Biochemist: Which surface of the target does this nanobody cover? These are the starting sequences.

The target, a cadherin domain of human protocadherin Fat 4: SLNSYSTSLMENLPVGSTVLVFNVTDADDGINSQLTYSIASGDSLGQFTVDKNGVLKVLKALDRESQSFYNLVVQVHDLPQIPASRFTSTAQVSIILLDVNDNPPTF

The nanobody: QVQLQESGGGTVQPGGSLKLSCSAAPEITSRINSMGWFRQAPGQEREFVAGINFYGDYTYYADSVKGRFTISRDNAMNAVYLQMNSVKAEDTAVYYCAAAPAYGISTTDGGYIYWGQGTQVTVSS

Structure prediction before any mutation:
Amino acid sequence: SLNSYSTSLMENLPVGSTVLVFNVTDADDGINSQLTYSIASGDSLGQFTVDKNGVLKVLKALDRESQSFYNLVVQVHDLPQIPASRFTSTAQVSIILLDVNDNPPTF
Amino acid sequence: QVQLQESGGGTVQPGGSLKLSCSAAPEITSRINSMGWFRQAPGQEREFVAGINFYGDYTYYADSVKGRFTISRDNAMNAVYLQMNSVKAEDTAVYYCAAAPAYGISTTDGGYIYWGQGTQVTVSS
Repeated sequence: SLNSYSTSLMENLPVGSTVLVFNVTDADDGINSQLTYSIASGDSLGQFTVDKNGVLKVLKALDRESQSFYNLVVQVHDLPQIPASRFTSTAQVSIILLDVNDNPPTF
Repeated sequence: QVQLQESGGGTVQPGGSLKLSCSAAPEITSRINSMGWFRQAPGQEREFVAGINFYGDYTYYADSVKGRFTISRDNAMNAVYLQMNSVKAEDTAVYYCAAAPAYGISTTDGGYIYWGQGTQVTVSS
């Protein structure tokens, strides 16, 4: 894996919200319309999804008490050939969930 | 042309304060949902400083600046600010503003698609 992302989210981020967009690896080429994204590991409860445009989104309501940290492995493959296509890339995404009060004023 | 523009850099004494500003060009303001600051000292890799998401204005800070720097934004001005207090010599760097369509506050540059040209901050006595 050559790409590593770290991001933080508030636990109250609504279902459907964009967490991260992966398309930066091919910005110079424009669009790789034949790519397939998947979350290979790190999300056993299915809290996230990646759409065909490489947008990582919240799929189920987040709960910091249930799980406050995710280390996702996201794979990108050429469509819809054998999984070991010439272009296969991985991204590691570390996600830390913040309490909605993580920015409290100092008393 | 220039999608993000930083300003406010300069020279400041140790222990002093400085406020950086970043303005987003009108053509991208509807497409961004988070912004952040990165910095790069000579000979070092660019590193995350602070970020803010546009859903509830939640903030996230690198450990090295937590408690000293504050990120904030002004919807009416399409601007994001970095208030730098109690500055130290190790804060000397070029500071870059970055923006993304995502609500996640990425601490890695790959999470951002718009970048400014940078503004120099120099901490010297």

Structural biologist: Numbering each chain sequentially, CDR3 lies along the target's Tyr5 to Ser8 strand and reaches across to Thr18 and Leu20. CDR2 covers a neighbouring, largely nonpolar patch around target Met10, Leu13 and Leu98. All the complexes are models, and the binding outcomes are predicted from them rather than measured. Each variant is built on the best design so far, which we call the template.

Biochemist: How does Tyr55Val + Tyr58Ile + Thr59Leu compare with the starting template?

Structural biologist: In CDR2, Tyr55 rests on target Met10, Leu13 and Pro14, Tyr58 meets Met10 and Val100, and Thr59 hydrogen-bonds to target Asn103. The variant is predicted to underperform. It has no reliable bound model, but smaller side chains may cover the patch poorly, and leucine lacks threonine's hydroxyl.

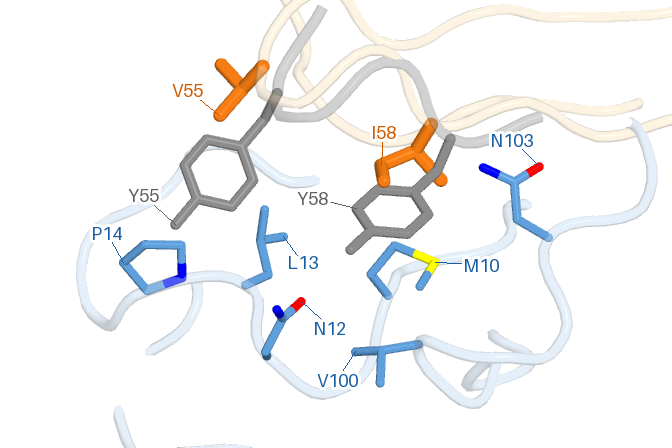
Tyr55Val and Tyr58Ile near target Met10, Leu13, Pro14 and Val100, with old side chains gray, new ones orange and target residues blue. Throughout, dashed lines are the polar contacts of just the one model drawn; the discussion ignores those that don't recur across predictions.

Biochemist: Where does Gly104Thr land?

Structural biologist: Gly104, in CDR3, only grazes target Thr7, Ser8, Leu9, Thr18 and Val19. The prediction puts the variant below the template. No convincing pose emerges, so perhaps this loop, as it stands, accommodates a branched side chain poorly.

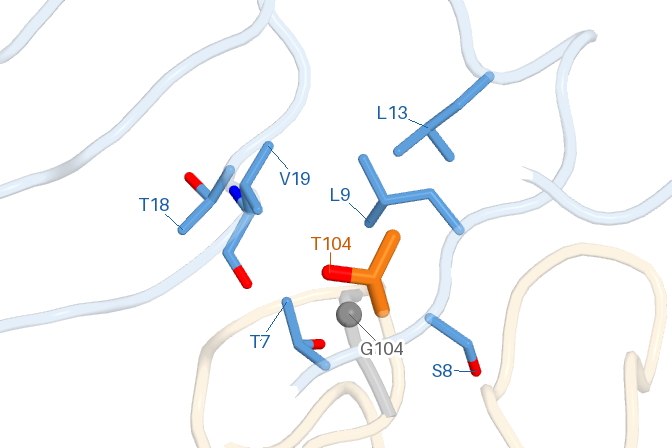
Gly104Thr overlaid on the template's pose, near target Thr7, Leu9 and Val19.

Biochemist: Is Tyr103His + Ser106Pro + Asp109Glu deleterious?

Structural biologist: Binder Tyr103 touches target Leu13 and pairs backbones with Thr18, Ser106 hydrogen-bonds to the target's Ser6 backbone, and Asp109 has no lasting contact. No, the combination is predicted to be advantageous, and it becomes the template. His103 keeps the tyrosine's contacts, packs against target Ser17 and Thr18, and adds a hydrogen bond to the Thr18 backbone. Pro106 trades the serine's bond for contact with target Leu20, and binder Pro101 now meets Val21. Glu109 stays unengaged. The added bond and a stiffer loop may both help.

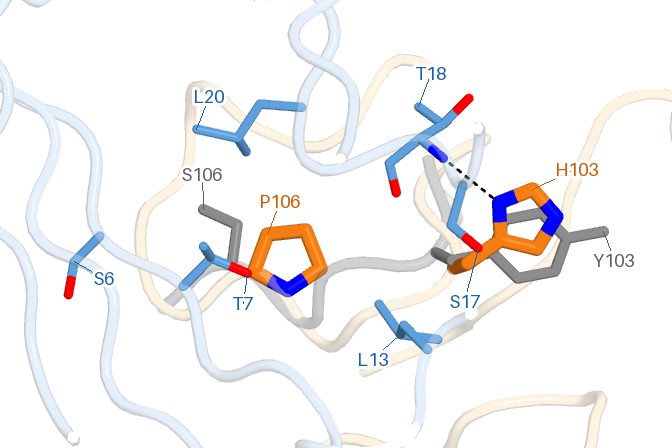
Tyr103His and Ser106Pro beside target Ser6, Leu13, Ser17, Thr18 and Leu20.

Biochemist: How does His103Tyr + Gly104Ala affect the binder?

Structural biologist: His103 holds target Thr18, while Gly104 skims Thr7 through Leu9. This probably underperforms the template by a wide margin. The binder cannot be placed confidently; losing histidine's hydrogen bond and restricting the glycine position are both possible causes.

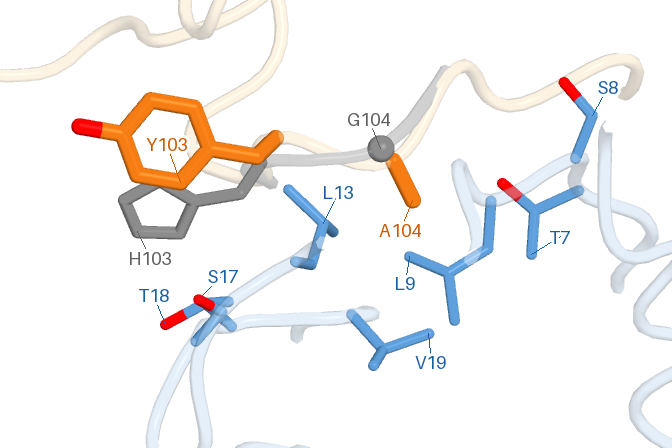
His103Tyr and Gly104Ala near target Thr7, Leu9, Ser17 and Thr18.

Biochemist: Where does Pro106Lys fall relative to the template?

Structural biologist: Pro106 sits against target Leu20. The variant is predicted to fall far below, with no dependable pose. A flexible, charged lysine is plausibly a poor substitute for a rigid ring on a nonpolar spot.

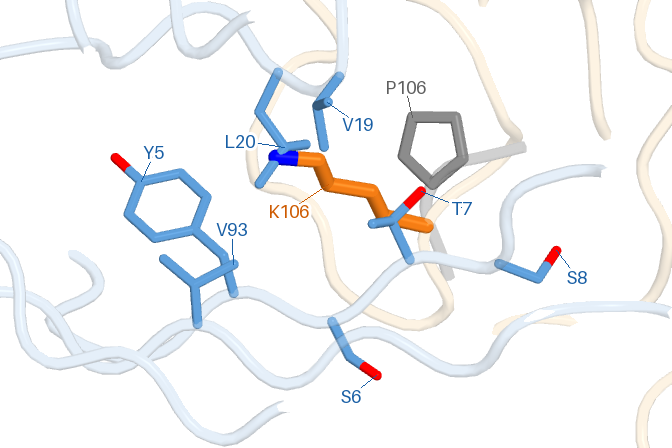
Pro106Lys overlaid on the template's pose, near target Thr7, Val19 and Leu20.

Biochemist: Is Pro106Ser + Thr107Glu deleterious?

Structural biologist: Next to that proline's Leu20 contact, binder Thr107 hydrogen-bonds to the target's Ser6 backbone through both main chain and side chain. Yes, the pair is predicted to be strongly deleterious. The complex is uncertain, but removing the ring and the threonine hydroxyl could loosen the strand pairing.

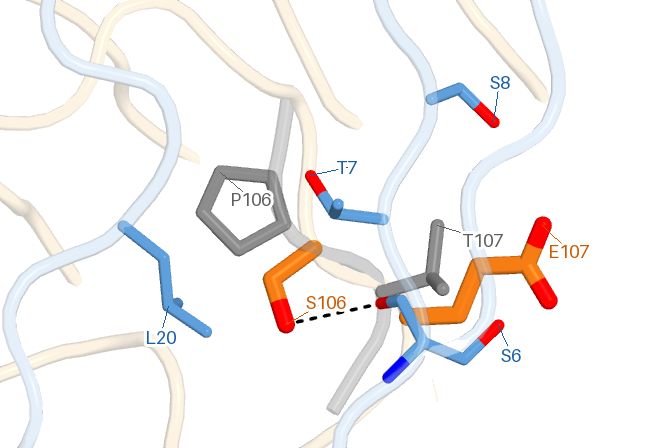
Pro106Ser and Thr107Glu beside target Ser6, Thr7, Ser8 and Leu20.

Biochemist: How does Asp57Gly + His103Tyr + Gly104Ala compare?

Structural biologist: Asp57, in CDR2, has no persistent partner; His103 bonds to target Thr18, and Gly104 brushes the strand. The variant probably underperforms the template. Tyr103 keeps the backbone pairing with Thr18 but lacks histidine's extra bond, while Ala104 packs against target Thr7, Leu9 and Val19, and binder Ala102 against Thr18 and Val19. Gly57 makes no steady contact, yet the loss is milder than with the other two substitutions alone, suggesting that removing the aspartate helps.

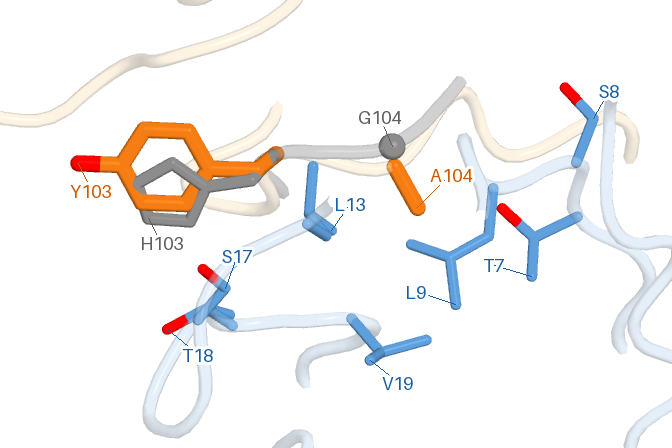
His103Tyr and Gly104Ala among target Thr7, Leu9, Leu13, Thr18 and Val19.

Biochemist: Where does Gly110Asp + Tyr112Arg land?

Structural biologist: Late in CDR3, Gly110 lightly touches target Tyr5 and Val21, and Tyr112 has no stable contact. The computed result is far below the template. Without a trustworthy pose, I can only suggest that the new charges or the loss of glycine disturb the loop.

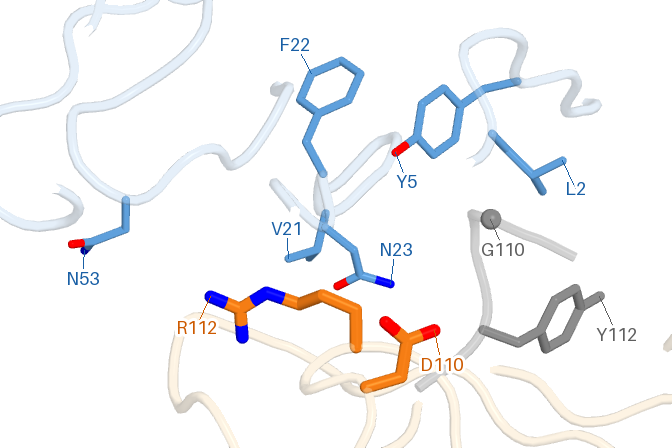
Gly110Asp and Tyr112Arg overlaid on the template's pose, near target Tyr5, Val21 and Asn23.

Biochemist: Is Gly104Thr + Ile113Thr deleterious?

Structural biologist: Gly104 scarcely reaches target Thr7, Ser8, Leu9 and Thr18, and Ile113, also in CDR3, has no steady partner. No, the pair is predicted to improve binding, and it becomes the template. Thr104 nestles against target Thr7, Leu9 and Val19, hydrogen-bonding to Thr7 and the Val19 backbone; Thr113 remains unengaged. Threonine's methyl and hydroxyl seem suited to this partly polar niche. Since Gly104Thr alone hurt the starting design, its value presumably depends on the intervening CDR3 substitutions, on Ile113Thr, or on both.

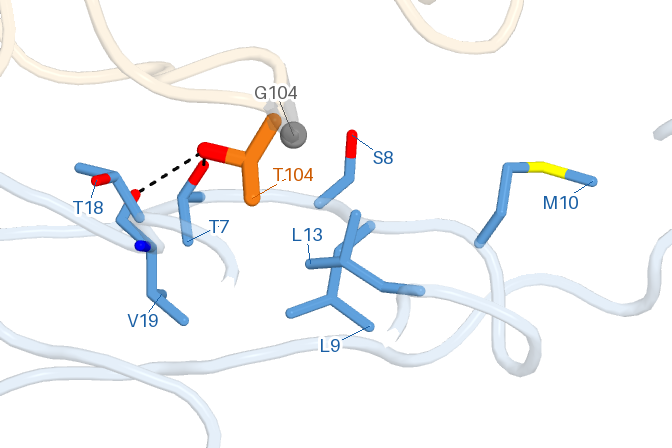
Gly104Thr among target Thr7, Leu9, Thr18 and Val19.

Biochemist: What does Tyr58Leu + Tyr60Phe do?

Structural biologist: Binder Tyr58 hydrogen-bonds to the target's Ser8 backbone and lies on Met10 and Leu98, while Tyr60 covers Ser8 and Leu98. The variant is expected to underperform badly, and has no clear pose. It gives up a ring and both hydroxyls, any of which might matter.

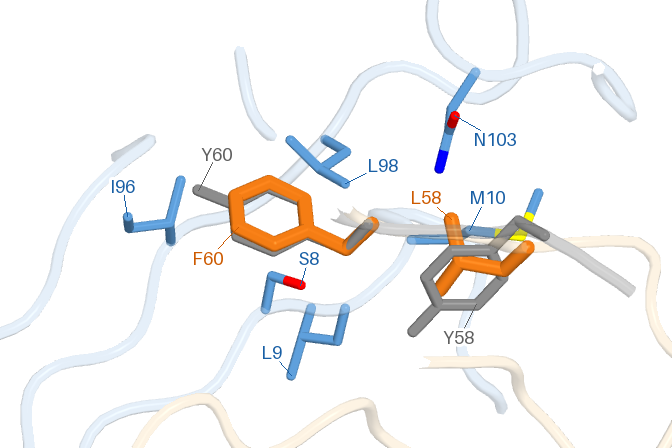
Tyr58Leu and Tyr60Phe near target Ser8, Met10 and Leu98.

Biochemist: Where does Asp57His land?

Structural biologist: Asp57 still has no lasting contact with the target. The variant is predicted to land above the template and replaces it. His57 has no steady partner either, though binder His103 gains packing against target Thr18. The contacts at position 57 don't explain the gain; shedding a negative charge would fit both this and Asp57Gly.

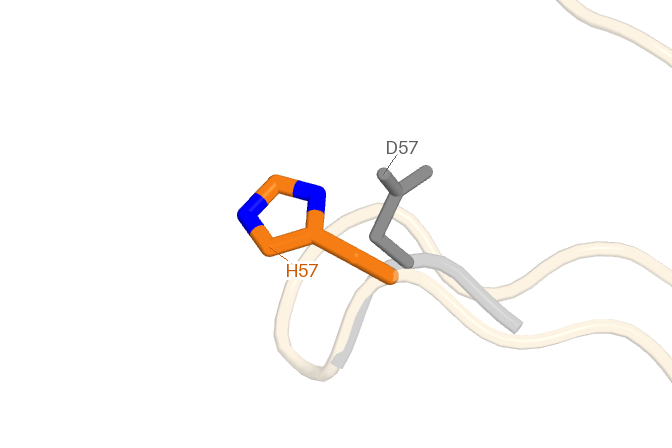
Asp57His, with no target residue close enough to be drawn.

Biochemist: Is Thr59Ser + Pro106Gln + Gly110Ser deleterious?

Structural biologist: Thr59 grazes target Asn103, Pro106 rests on Leu20, and Gly110 brushes Tyr5 and Asn23. Yes, it is predicted to be severely so, leaving no reliable complex. Losing the proline is a reasonable suspect, though it isn't isolated here.

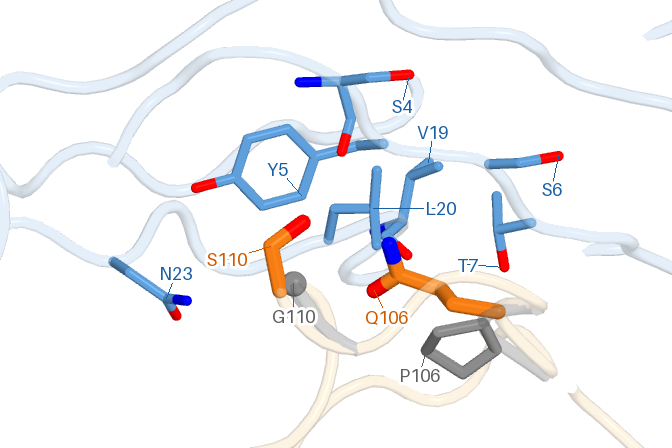
Pro106Gln and Gly110Ser overlaid on the template's pose, near target Tyr5, Leu20 and Asn23.

Biochemist: How does Tyr58Ala compare?

Structural biologist: Tyr58 spans target Leu9, Met10 and Leu98 and bonds to the Ser8 backbone. Alanine probably underperforms it. Ala58 touches target Met10 and Asn103 but loses the other contacts, suggesting that tyrosine's reach and hydroxyl are useful.

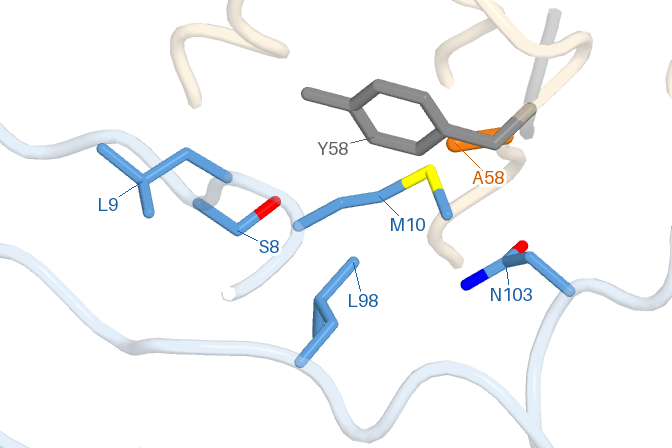
Tyr58Ala beside target Ser8, Leu9, Met10, Leu98 and Asn103.

Biochemist: Where does Thr104Tyr come out?

Structural biologist: Thr104 fills the niche between target Thr7, Leu9 and Val19. The prediction is far below the template, with no credible pose. A space that can hold threonine is probably too small for an aromatic ring.

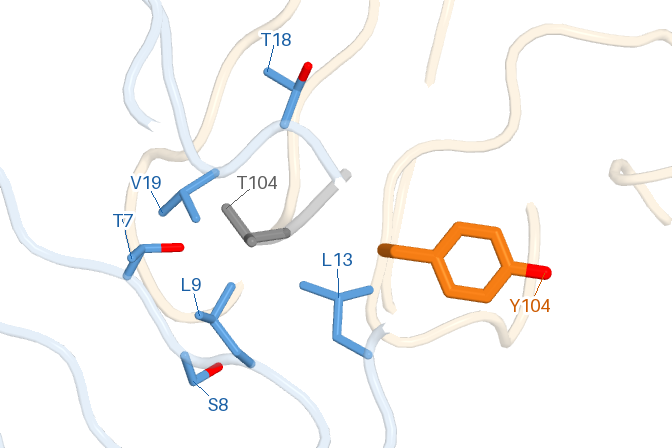
Thr104Tyr near target Thr7, Leu9 and Val19.

Biochemist: Is Ile105Val + Pro106Ala + Tyr112Leu deleterious?

Structural biologist: The backbone of binder Ile105 bonds to target Thr7 and Ser8, Pro106 meets Leu20, and Tyr112 has no regular partner. Yes, the predicted loss is large. Val105 keeps those bonds and Leu112 stays unengaged. Ala106 gains a backbone bond to target Thr7 but leaves Leu20, and binder Thr104 loses its packing on Thr7. Backbone bonding apparently cannot make up for looser packing.

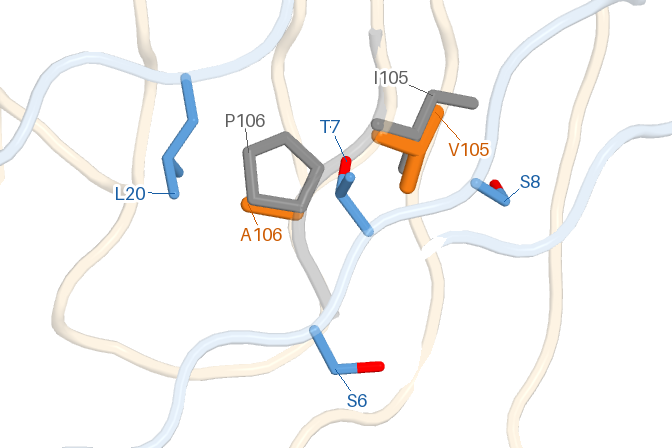
Ile105Val and Pro106Ala beside target Ser6, Thr7, Ser8 and Leu20.

Biochemist: How does His103Tyr alone affect the binder?

Structural biologist: His103 lies against target Ser17 and Thr18, bonding to the Thr18 backbone through both main chain and ring. Tyrosine is predicted to underperform greatly. It retains the packing and backbone pairing, so the missing side-chain hydrogen bond is the likeliest reason.

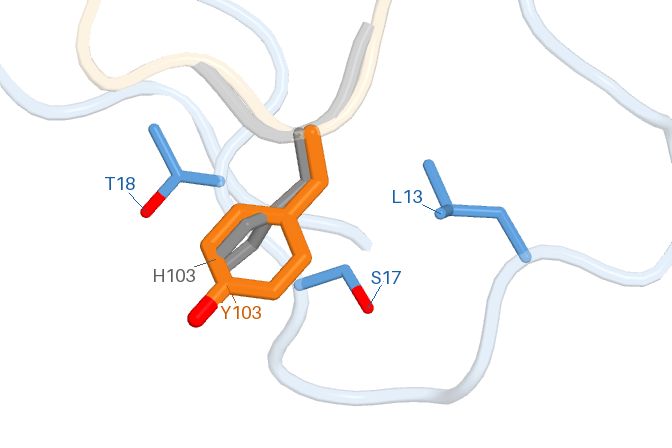
His103Tyr beside target Leu13, Ser17 and Thr18.

Biochemist: Which design is best overall?

Structural biologist: The one carrying Asp57His + Tyr103His + Gly104Thr + Ser106Pro + Asp109Glu + Ile113Thr. It is predicted to bind far better than the starting nanobody, with moderate confidence in the modelled interface.

Its sequence: QVQLQESGGGTVQPGGSLKLSCSAAPEITSRINSMGWFRQAPGQEREFVAGINFYGHYTYYADSVKGRFTISRDNAMNAVYLQMNSVKAEDTAVYYCAAAPAHTIPTTEGGYTYWGQGTQVTVSS

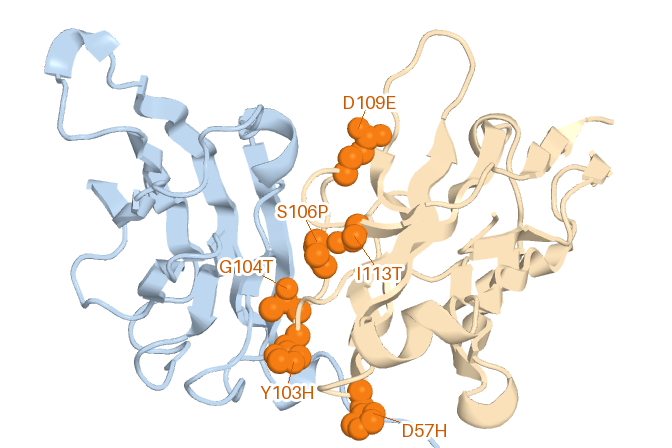
The whole final complex, with the target pale blue, the binder pale orange and side chains that differ from the start as orange spheres.

Biochemist: So what does this target want from a binder?

Structural biologist: The predictions favor a CDR3 that pairs backbones with the target, using positions 105 and 107 against Ser8 and Ser6, and 103 against Thr18. On that frame they favor histidine at 103 for its extra hydrogen bond, proline at 106 against target Leu20 and, in this remodelled loop, a compact threonine at 104. In CDR2 they favor keeping tyrosines at 55, 58 and 60 over the nonpolar patch, with the clearest evidence for 58, and histidine over aspartate at 57. They disfavor tyrosine at 103 or 104 and replacing Pro106. Changes to Thr107 or Gly110 also look risky, although those appear only alongside other substitutions.